# Reading an Interface Residue by Residue: A Nanobody Against a DUF2110 Family Protein

W11 is the residue to find first: a large aromatic side chain on a strand of the target, with acidic E12 beside it in sequence and two more acids, E17 and E70, on nearby helices. The target is a DUF2110 family protein from Archaea, and the chain used here may be only one domain of it. DUF stands for "domain of unknown function".

Target sequence: MTSNQYVAIAWEGSREESLPLQAILRTEGYVFTVEENEDFISIEVQIENESIRQLRDDVDALLVHFSSLED

The binder is a nanobody, a single antibody domain that usually binds through three loops, CDR1 to CDR3. Both chains are numbered sequentially, not by an antibody scheme.

Starting binder sequence: QVQLAESGGGLVQAGGSLRLSCAASGRTDSISSMGWFRQAPGKERDFVAGIRVASGSTYYADSVKGRFTITRDNYKNTLYLQMDSLKPEDTAVYYCKGKVPLPYPRVGEIVWGQGTLVTVSS

The two are predicted to dock like this:
Amino acid sequence: MTSNQYVAIAWEGSREESLPLQAILRTEGYVFTVEENEDFISIEVQIENESIRQLRDDVDALLVHFSSLED
Amino acid sequence: QVQLAESGGGLVQAGGSLRLSCAASGRTDSISSMGWFRQAPGKERDFVAGIRVASGSTYYADSVKGRFTITRDNYKNTLYLQMDSLKPEDTAVYYCKGKVPLPYPRVGEIVWGQGTLVTVSS
Repeated sequence: MTSNQYVAIAWEGSREESLPLQAILRTEGYVFTVEENEDFISIEVQIENESIRQLRDDVDALLVHFSSLED
Repeated sequence: QVQLAESGGGLVQAGGSLRLSCAASGRTDSISSMGWFRQAPGKERDFVAGIRVASGSTYYADSVKGRFTITRDNYKNTLYLQMDSLKPEDTAVYYCKGKVPLPYPRVGEIVWGQGTLVTVSS
């Protein structure tokens, strides 16, 4: 019996900072939600895999996308 | 790892009060923020209230402002939600949420509890 492993990763920032991130997430096919508050945007990305090792690899790939936006 | 466990849900008459608790265990000193969310049958999970651990700043959904109060006991690592003037539309499973920072700016891992049911009868 195989059960899925999952993790949620949240990012916070301004609306302007979030736009290129949202575009990347849509293009790469990530499942995510966006919560907009008067002070900030919170983006929550859901990552799921059957394997814990693969789940960690998927998270690492997502974190590379976050890092590329800081350039 | 951080684990969250909610308690305090139950059945209450409209106008009544309940206090929910969320006990945090594990590496609890790494939690940067906590909050309460709720999900009514057939609906999406909605934000209720949140608190930032370092500053103590609190935030509320408009639908609960003035009726609900979020607090956190940092010594016990327990989050509370005091719910007063309860209405039937507050009926939902209430979830505790925590955010644990990762070594990237503005990024954290999300942890959820299993939920506690609150039923408000008219």

In the starting model, CDR3 does most of the work. The binder's R106 lies against W11 and E12 and forms salt bridges with E17 and E70. L102, Y104 and V107 meet the target's I9, L63 and F66 respectively. The backbones of R106, G108 and I110 hydrogen-bond with those of E12, A10 and A8. Lysines K97 and K99 pair with E44 and E12, and R52 in CDR2 also reaches E12.

Structures and outcomes here are all computed, and no experiment stands behind them. Each step starts from the best design so far, and a substitution is kept only if the prediction improves.

## 1. V107S

The first substitution is in CDR3, where V107 rests against F66 on a target helix. Serine is smaller and polar.

Predicted annotation for V107S: strongly affinity-reducing. The starting design stays in place. The model finds no reliable placement for S107, so its new contacts cannot be read. A likely reason is that serine gives F66 less nonpolar surface to rest against.

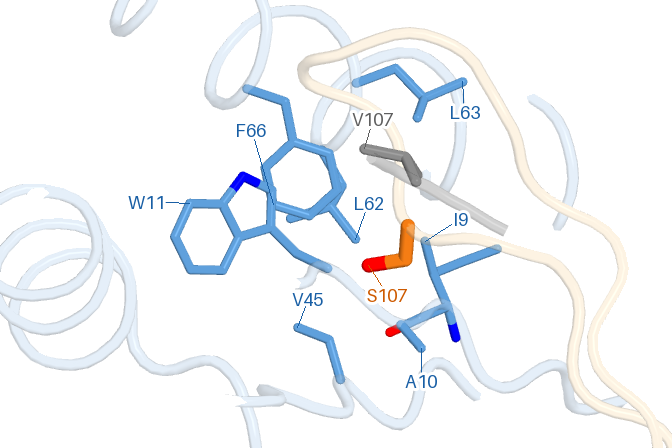
Close-up of V107S laid onto the earlier design's pose, with the old side chain in gray, the new one in orange and the target's I9, A10, W11, V45, L62, L63 and F66 in blue. In every panel, a dashed line is a polar contact in that particular model; only those that persist from model to model count as bonds in the text.

## 2. Y59P

Y59 sits in CDR2 and makes only light contact with the target's D39. Proline removes the aromatic ring and the hydroxyl.

Mutant Y59P; target binding predicted to be preserved, at about the same level. The substitution is not carried forward. P59 has no lasting contact with the target, and I110 no longer lies against E44. Probably little changes because Y59 contributes little in this model.

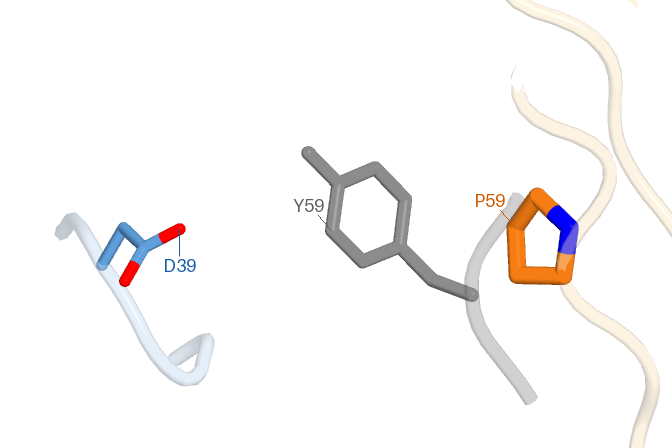
Close-up of Y59P, with the target's D39 drawn.

## 3. R52Q + L102P + I110L

Three substitutions arrive together. R52 in CDR2 forms a salt bridge with E12. L102 in CDR3 lies against I9. I110, late in CDR3, touches A8, A10 and E44, and its backbone hydrogen-bonds with A8.

Predicted summary for R52Q + L102P + I110L: a large setback. The starting design remains the best so far. None of the three new residues has a trustworthy placement. Losing the arginine's charge, or putting a rigid proline in the loop, could each do harm, but the combination cannot say which substitution matters.

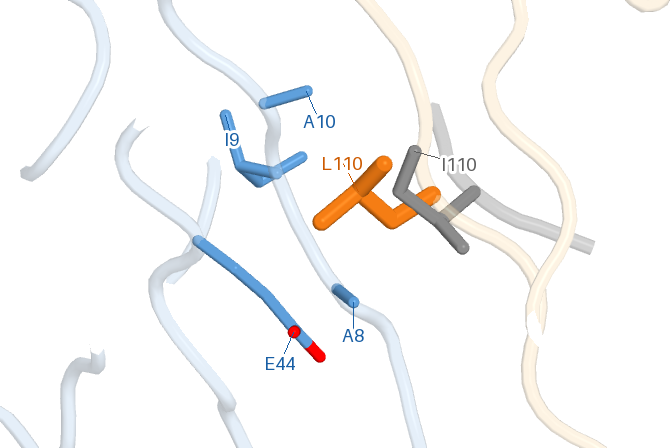
Close-up of I110L, with the target's A8, I9, A10 and E44 drawn.

## 4. S30L

S30 is in CDR1 and has no steady contact with the target. Leucine is larger and nonpolar.

The S30L change is predicted to do next to nothing, and it is not kept. L30 finds no steady contact either, which probably explains the flat result. The salt bridge between R52 and E12 is missing from this model, yet the prediction hardly moves.

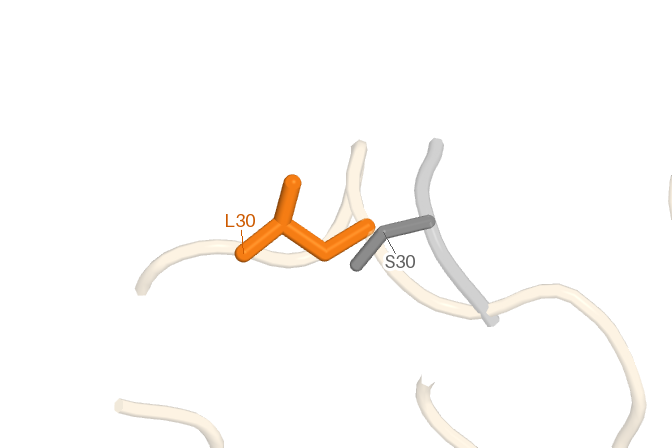
Close-up of S30L, where no target residue is close enough to be drawn.

## 5. G108F

G108 is in CDR3. Glycine has no side chain, so its one listed contact is a backbone hydrogen bond with the backbone of the target's A10. Phenylalanine adds a large aromatic ring.

With G108F, the overall complex is predicted to be much more tightly bound. This is the new best design, and F108 is carried forward. The backbone bond to A10 remains, and the new ring lies against E12. Elsewhere, W112 gains a hydrogen bond to E44, while R52 loses its salt bridge with E12. The likely gain is the contact surface that glycine could not offer.

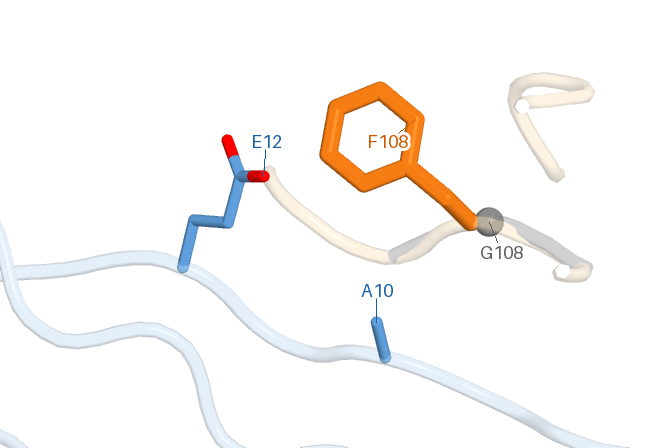
Close-up of G108F, with the target's A10 and E12 drawn.

## 6. K99Q

K99, also in CDR3, forms a salt bridge with E12. Glutamine is polar but uncharged.

Predicted annotation for K99Q: affinity-neutral. Lysine stays. Q99 replaces the salt bridge with a hydrogen bond to E12. R52 regains its own salt bridge with that residue, F47 meets E35 and F108 reaches A10, while L102 and E109 both lose I9. Perhaps the arginine's charge makes up for the lysine's.

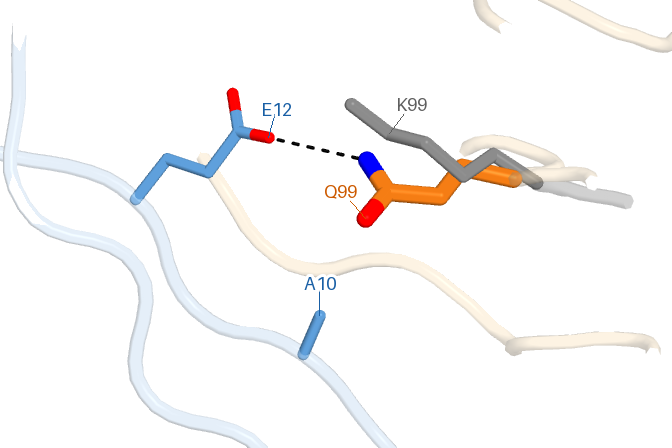
Close-up of K99Q, with the target's A10 and E12 drawn.

## 7. L102I

L102 lies against I9, a nonpolar residue on a target strand. Isoleucine has the same number of atoms in a different shape.

Mutant L102I; target binding predicted to be preserved. Leucine is retained in the best design so far. I102 now rests against L63 instead of I9. K99 gains a hydrogen bond to S42, while E109 loses I9 and W112 loses its bond to E44. One nonpolar contact replaces another, which fits the flat result.

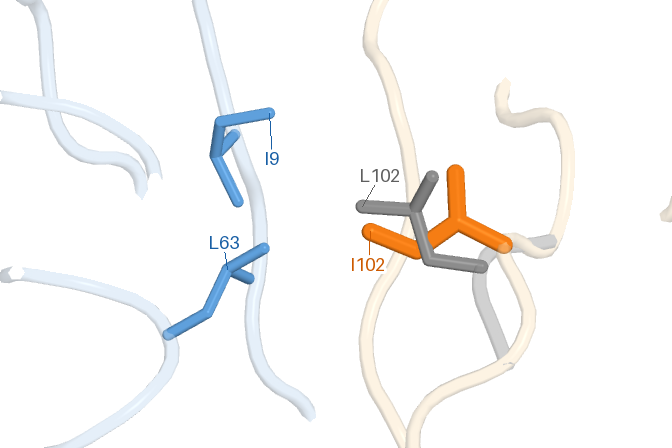
Close-up of L102I, with the target's I9 and L63 drawn.

## 8. I110V

I110 touches A8, A10 and E44, and its backbone hydrogen-bonds with that of A8. Valine is also nonpolar, but slightly smaller.

Predicted summary for I110V: an improvement. V110 is carried forward. It keeps every contact listed for isoleucine, so the position itself does not explain the gain. The differences lie elsewhere: F37 meets E35, R52 regains its salt bridge with E12 and also touches F40, and E109 loses I9. The smaller side chain may simply fit more easily.

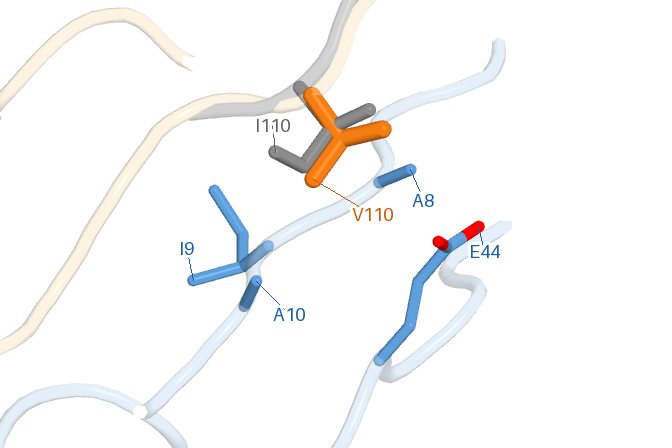
Close-up of I110V, with the target's A8, I9, A10 and E44 drawn.

## 9. F108N

In the best design so far, F108 lies against A10 and E12, and its backbone hydrogen-bonds with A10. Asparagine is smaller, polar and not aromatic.

The F108N change is predicted to hurt badly, so F108 stays. N108 keeps the backbone bond but loses the side-chain contacts with both residues. R52 also loses E12 and F40. The missing aromatic surface is a plausible cause.

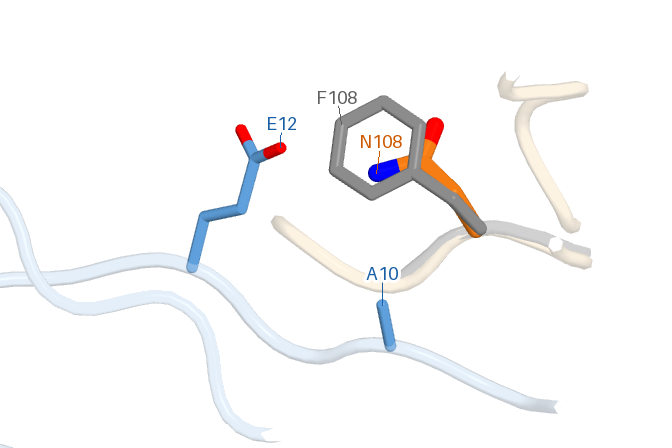
Close-up of F108N, with the target's A10 and E12 drawn.

## 10. R106G

R106 lies against W11 and E12, forms salt bridges with E17 and E70, and hydrogen-bonds with E12 through its backbone. Glycine removes the whole side chain.

With R106G, the overall complex is predicted to be far more loosely bound, and arginine is kept. Only the backbone bond to E12 survives at this position. Y104 gains a contact with S67, but F37 loses E35, and R52 loses both E12 and F40. The likely reason is the loss of a positive charge among acidic residues.

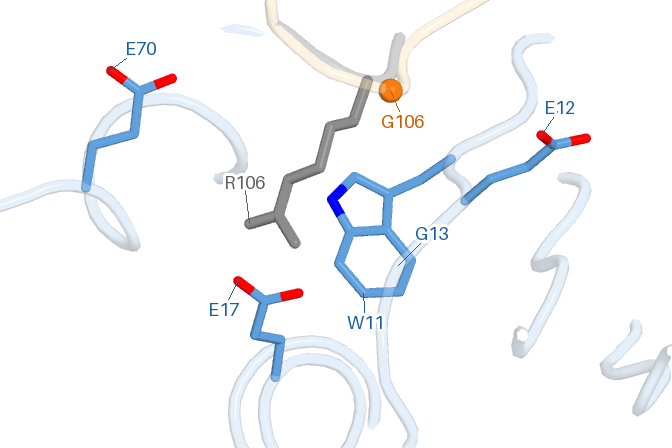
Close-up of R106G, with the target's W11, E12, G13, E17 and E70 drawn.

## 11. V107P

V107, resting against F66, is changed again. Proline is nonpolar, like valine, but its ring restrains the backbone.

Predicted annotation for V107P: strongly affinity-reducing. Valine stays. P107 actually touches both L63 and F66, and the R106 side chain gains a hydrogen bond to the backbone of E12. Against that, F37 loses E35, and R52 loses E12 and F40. Local contacts do not explain the drop; proline's stiffness may disturb the loop.

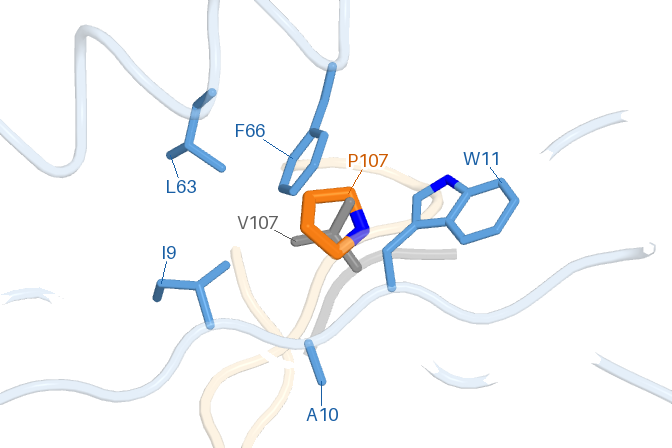
Close-up of V107P, with the target's I9, A10, W11, L63 and F66 drawn.

## 12. F108H

F108 still lies against A10 and E12. Histidine is aromatic too, but its ring is smaller and more polar.

Mutant F108H; target binding predicted to be diminished. Phenylalanine is retained. H108 keeps the backbone bond to A10 and the contact with E12, but its side chain no longer rests against A10. A smaller, more polar ring probably suits this spot less well.

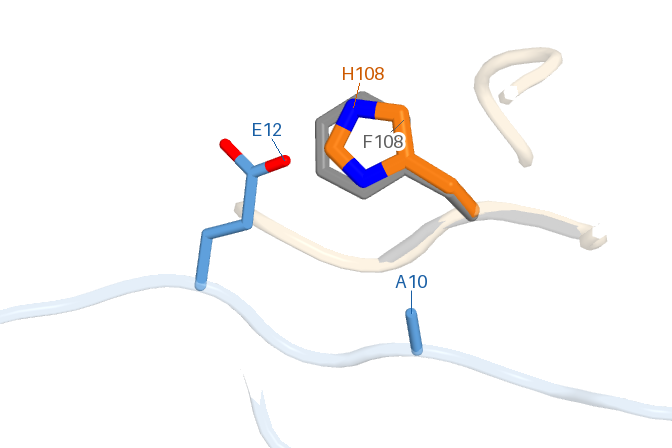
Close-up of F108H, with the target's A10 and E12 drawn.

## 13. F108Y

The same F108 contacts are tested with tyrosine, which keeps the large ring and adds a hydroxyl.

Predicted summary for F108Y: a neutral change. F108 remains in the best design so far. Y108 reproduces the listed contacts with A10 and E12, including the backbone bond. Keeping the large ring probably matters more than the added hydroxyl.

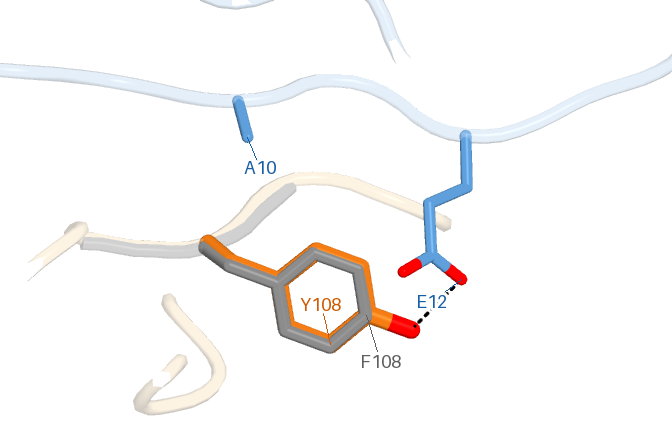
Close-up of F108Y, with the target's A10 and E12 drawn.

## 14. S32H + S57T + E109L

Three substitutions come together again. S32 in CDR1 and S57 in CDR2 have no steady target contact. E109 in CDR3 grazes A8 and I9.

The S32H + S57T + E109L change is predicted to help, and all three substitutions are carried forward. H32 lightly touches E12, T57 still touches nothing steadily, and L109 grazes V7, A8 and I9. Y59 now lies against D39 and hydrogen-bonds to it, and V110 reaches I9. Leucine may suit this nonpolar strand better than a charged glutamate, but the three effects cannot be separated.

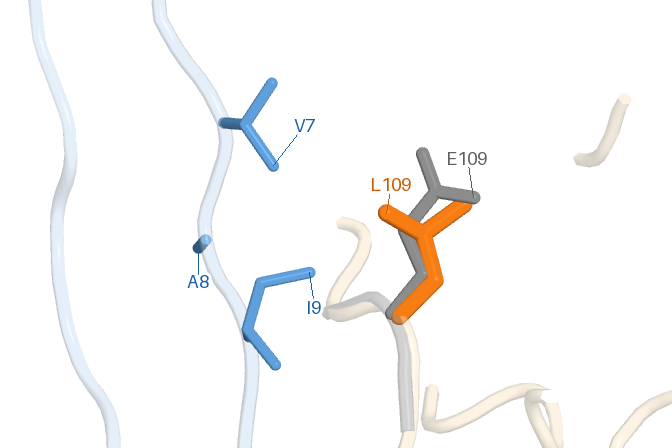
Close-up of E109L, with the target's V7, A8 and I9 drawn.

## 15. F108N

Asparagine returns at position 108, now in the newer background. F108 again lies against A10 and E12, with its backbone bonded to A10.

With F108N, the overall complex is predicted to be more loosely bound, though the drop is smaller than in the earlier background. F108 stays. N108 again keeps only the backbone bond. K65 loses a salt bridge with E38, V110 loses I9, and W112 loses its bond to E44. The lost aromatic surface remains the likely reason.

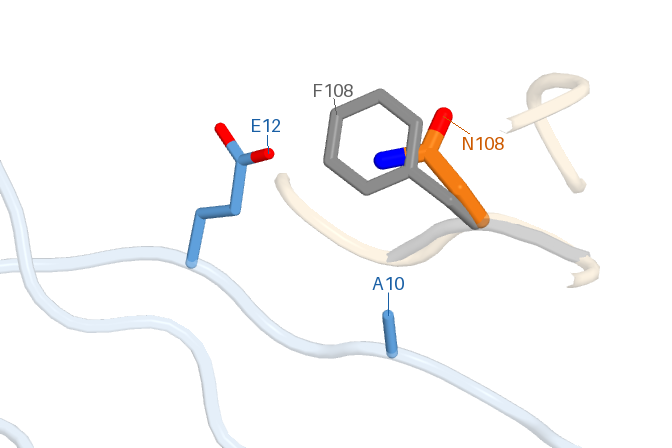
Close-up of F108N in the newer background, with the target's A10 and E12 drawn.

## 16. V110T

V110 now touches A8, I9, A10 and E44, and its backbone hydrogen-bonds with A8. Threonine is similar in size but carries a hydroxyl.

Predicted annotation for V110T: affinity-reducing. Valine stays. T110 keeps the backbone bond, and its side chain adds hydrogen bonds to the backbone of A8 and to E44, but contact with I9 is lost. The extra hydrogen bonds may not repay the cost of placing a polar group here.

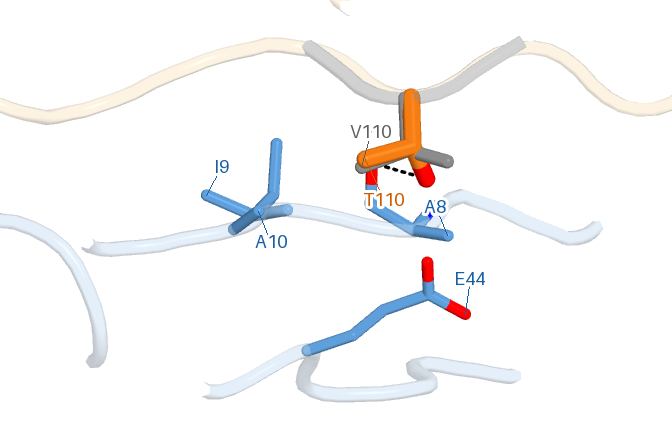
Close-up of V110T, with the target's A8, I9, A10 and E44 drawn.

## The best design overall

The best design is the one from step 14. It carries G108F, I110V, S32H, S57T and E109L, and is predicted to bind far better than the start.

Final binder sequence: QVQLAESGGGLVQAGGSLRLSCAASGRTDSIHSMGWFRQAPGKERDFVAGIRVASGTTYYADSVKGRFTITRDNYKNTLYLQMDSLKPEDTAVYYCKGKVPLPYPRVFLVVWGQGTLVTVSS

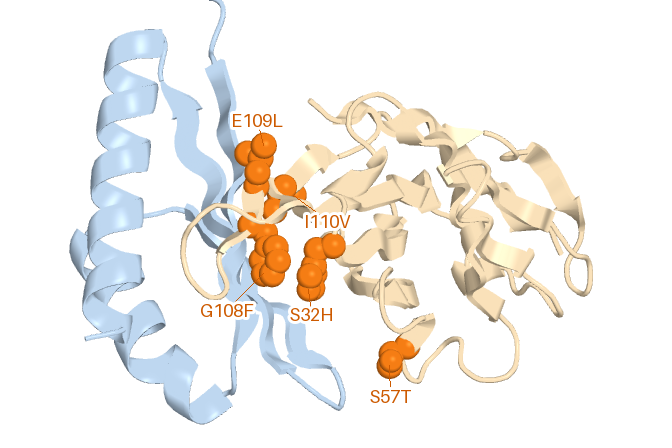
The whole final complex, with the target in pale blue, the binder in pale orange and the side chains that differ from the start as orange spheres.

## What this target wants from a binder

The predictions favor a CDR3 that runs along the target's A8 to E12 strand and presents the right side chain at each position.

Position 108 wants a large aromatic ring beside A10 and E12. Phenylalanine and tyrosine score alike in prediction, while glycine, histidine and asparagine all fall behind. Position 110 wants a compact nonpolar residue against A8, I9 and A10: valine is favored over both isoleucine and threonine. Position 107 favors valine near F66. Serine and proline both do badly, so being nonpolar is not enough.

Position 106 favors arginine, which meets W11 and the acids E12, E17 and E70. Only glycine is tried in its place, so lysine remains an open question. Position 102 accepts leucine or isoleucine near I9 and L63.

The target's many glutamates suit positive charge, but not every salt bridge is essential. K99 can become glutamine at little predicted cost, and the R52 contact with E12 comes and goes between models. R52Q is tried only in a failed combination, so its own effect is unknown.

At the edges, S30 seems indifferent. Y59P is neutral in the starting design, but Y59 makes more contacts in the final one, where proline is untested. The gain from H32, T57 and L109 belongs to the three together.

The predictions advise against small or strongly polar residues at 108, a polar residue at 107 or 110, proline at 107, and loss of the arginine at 106.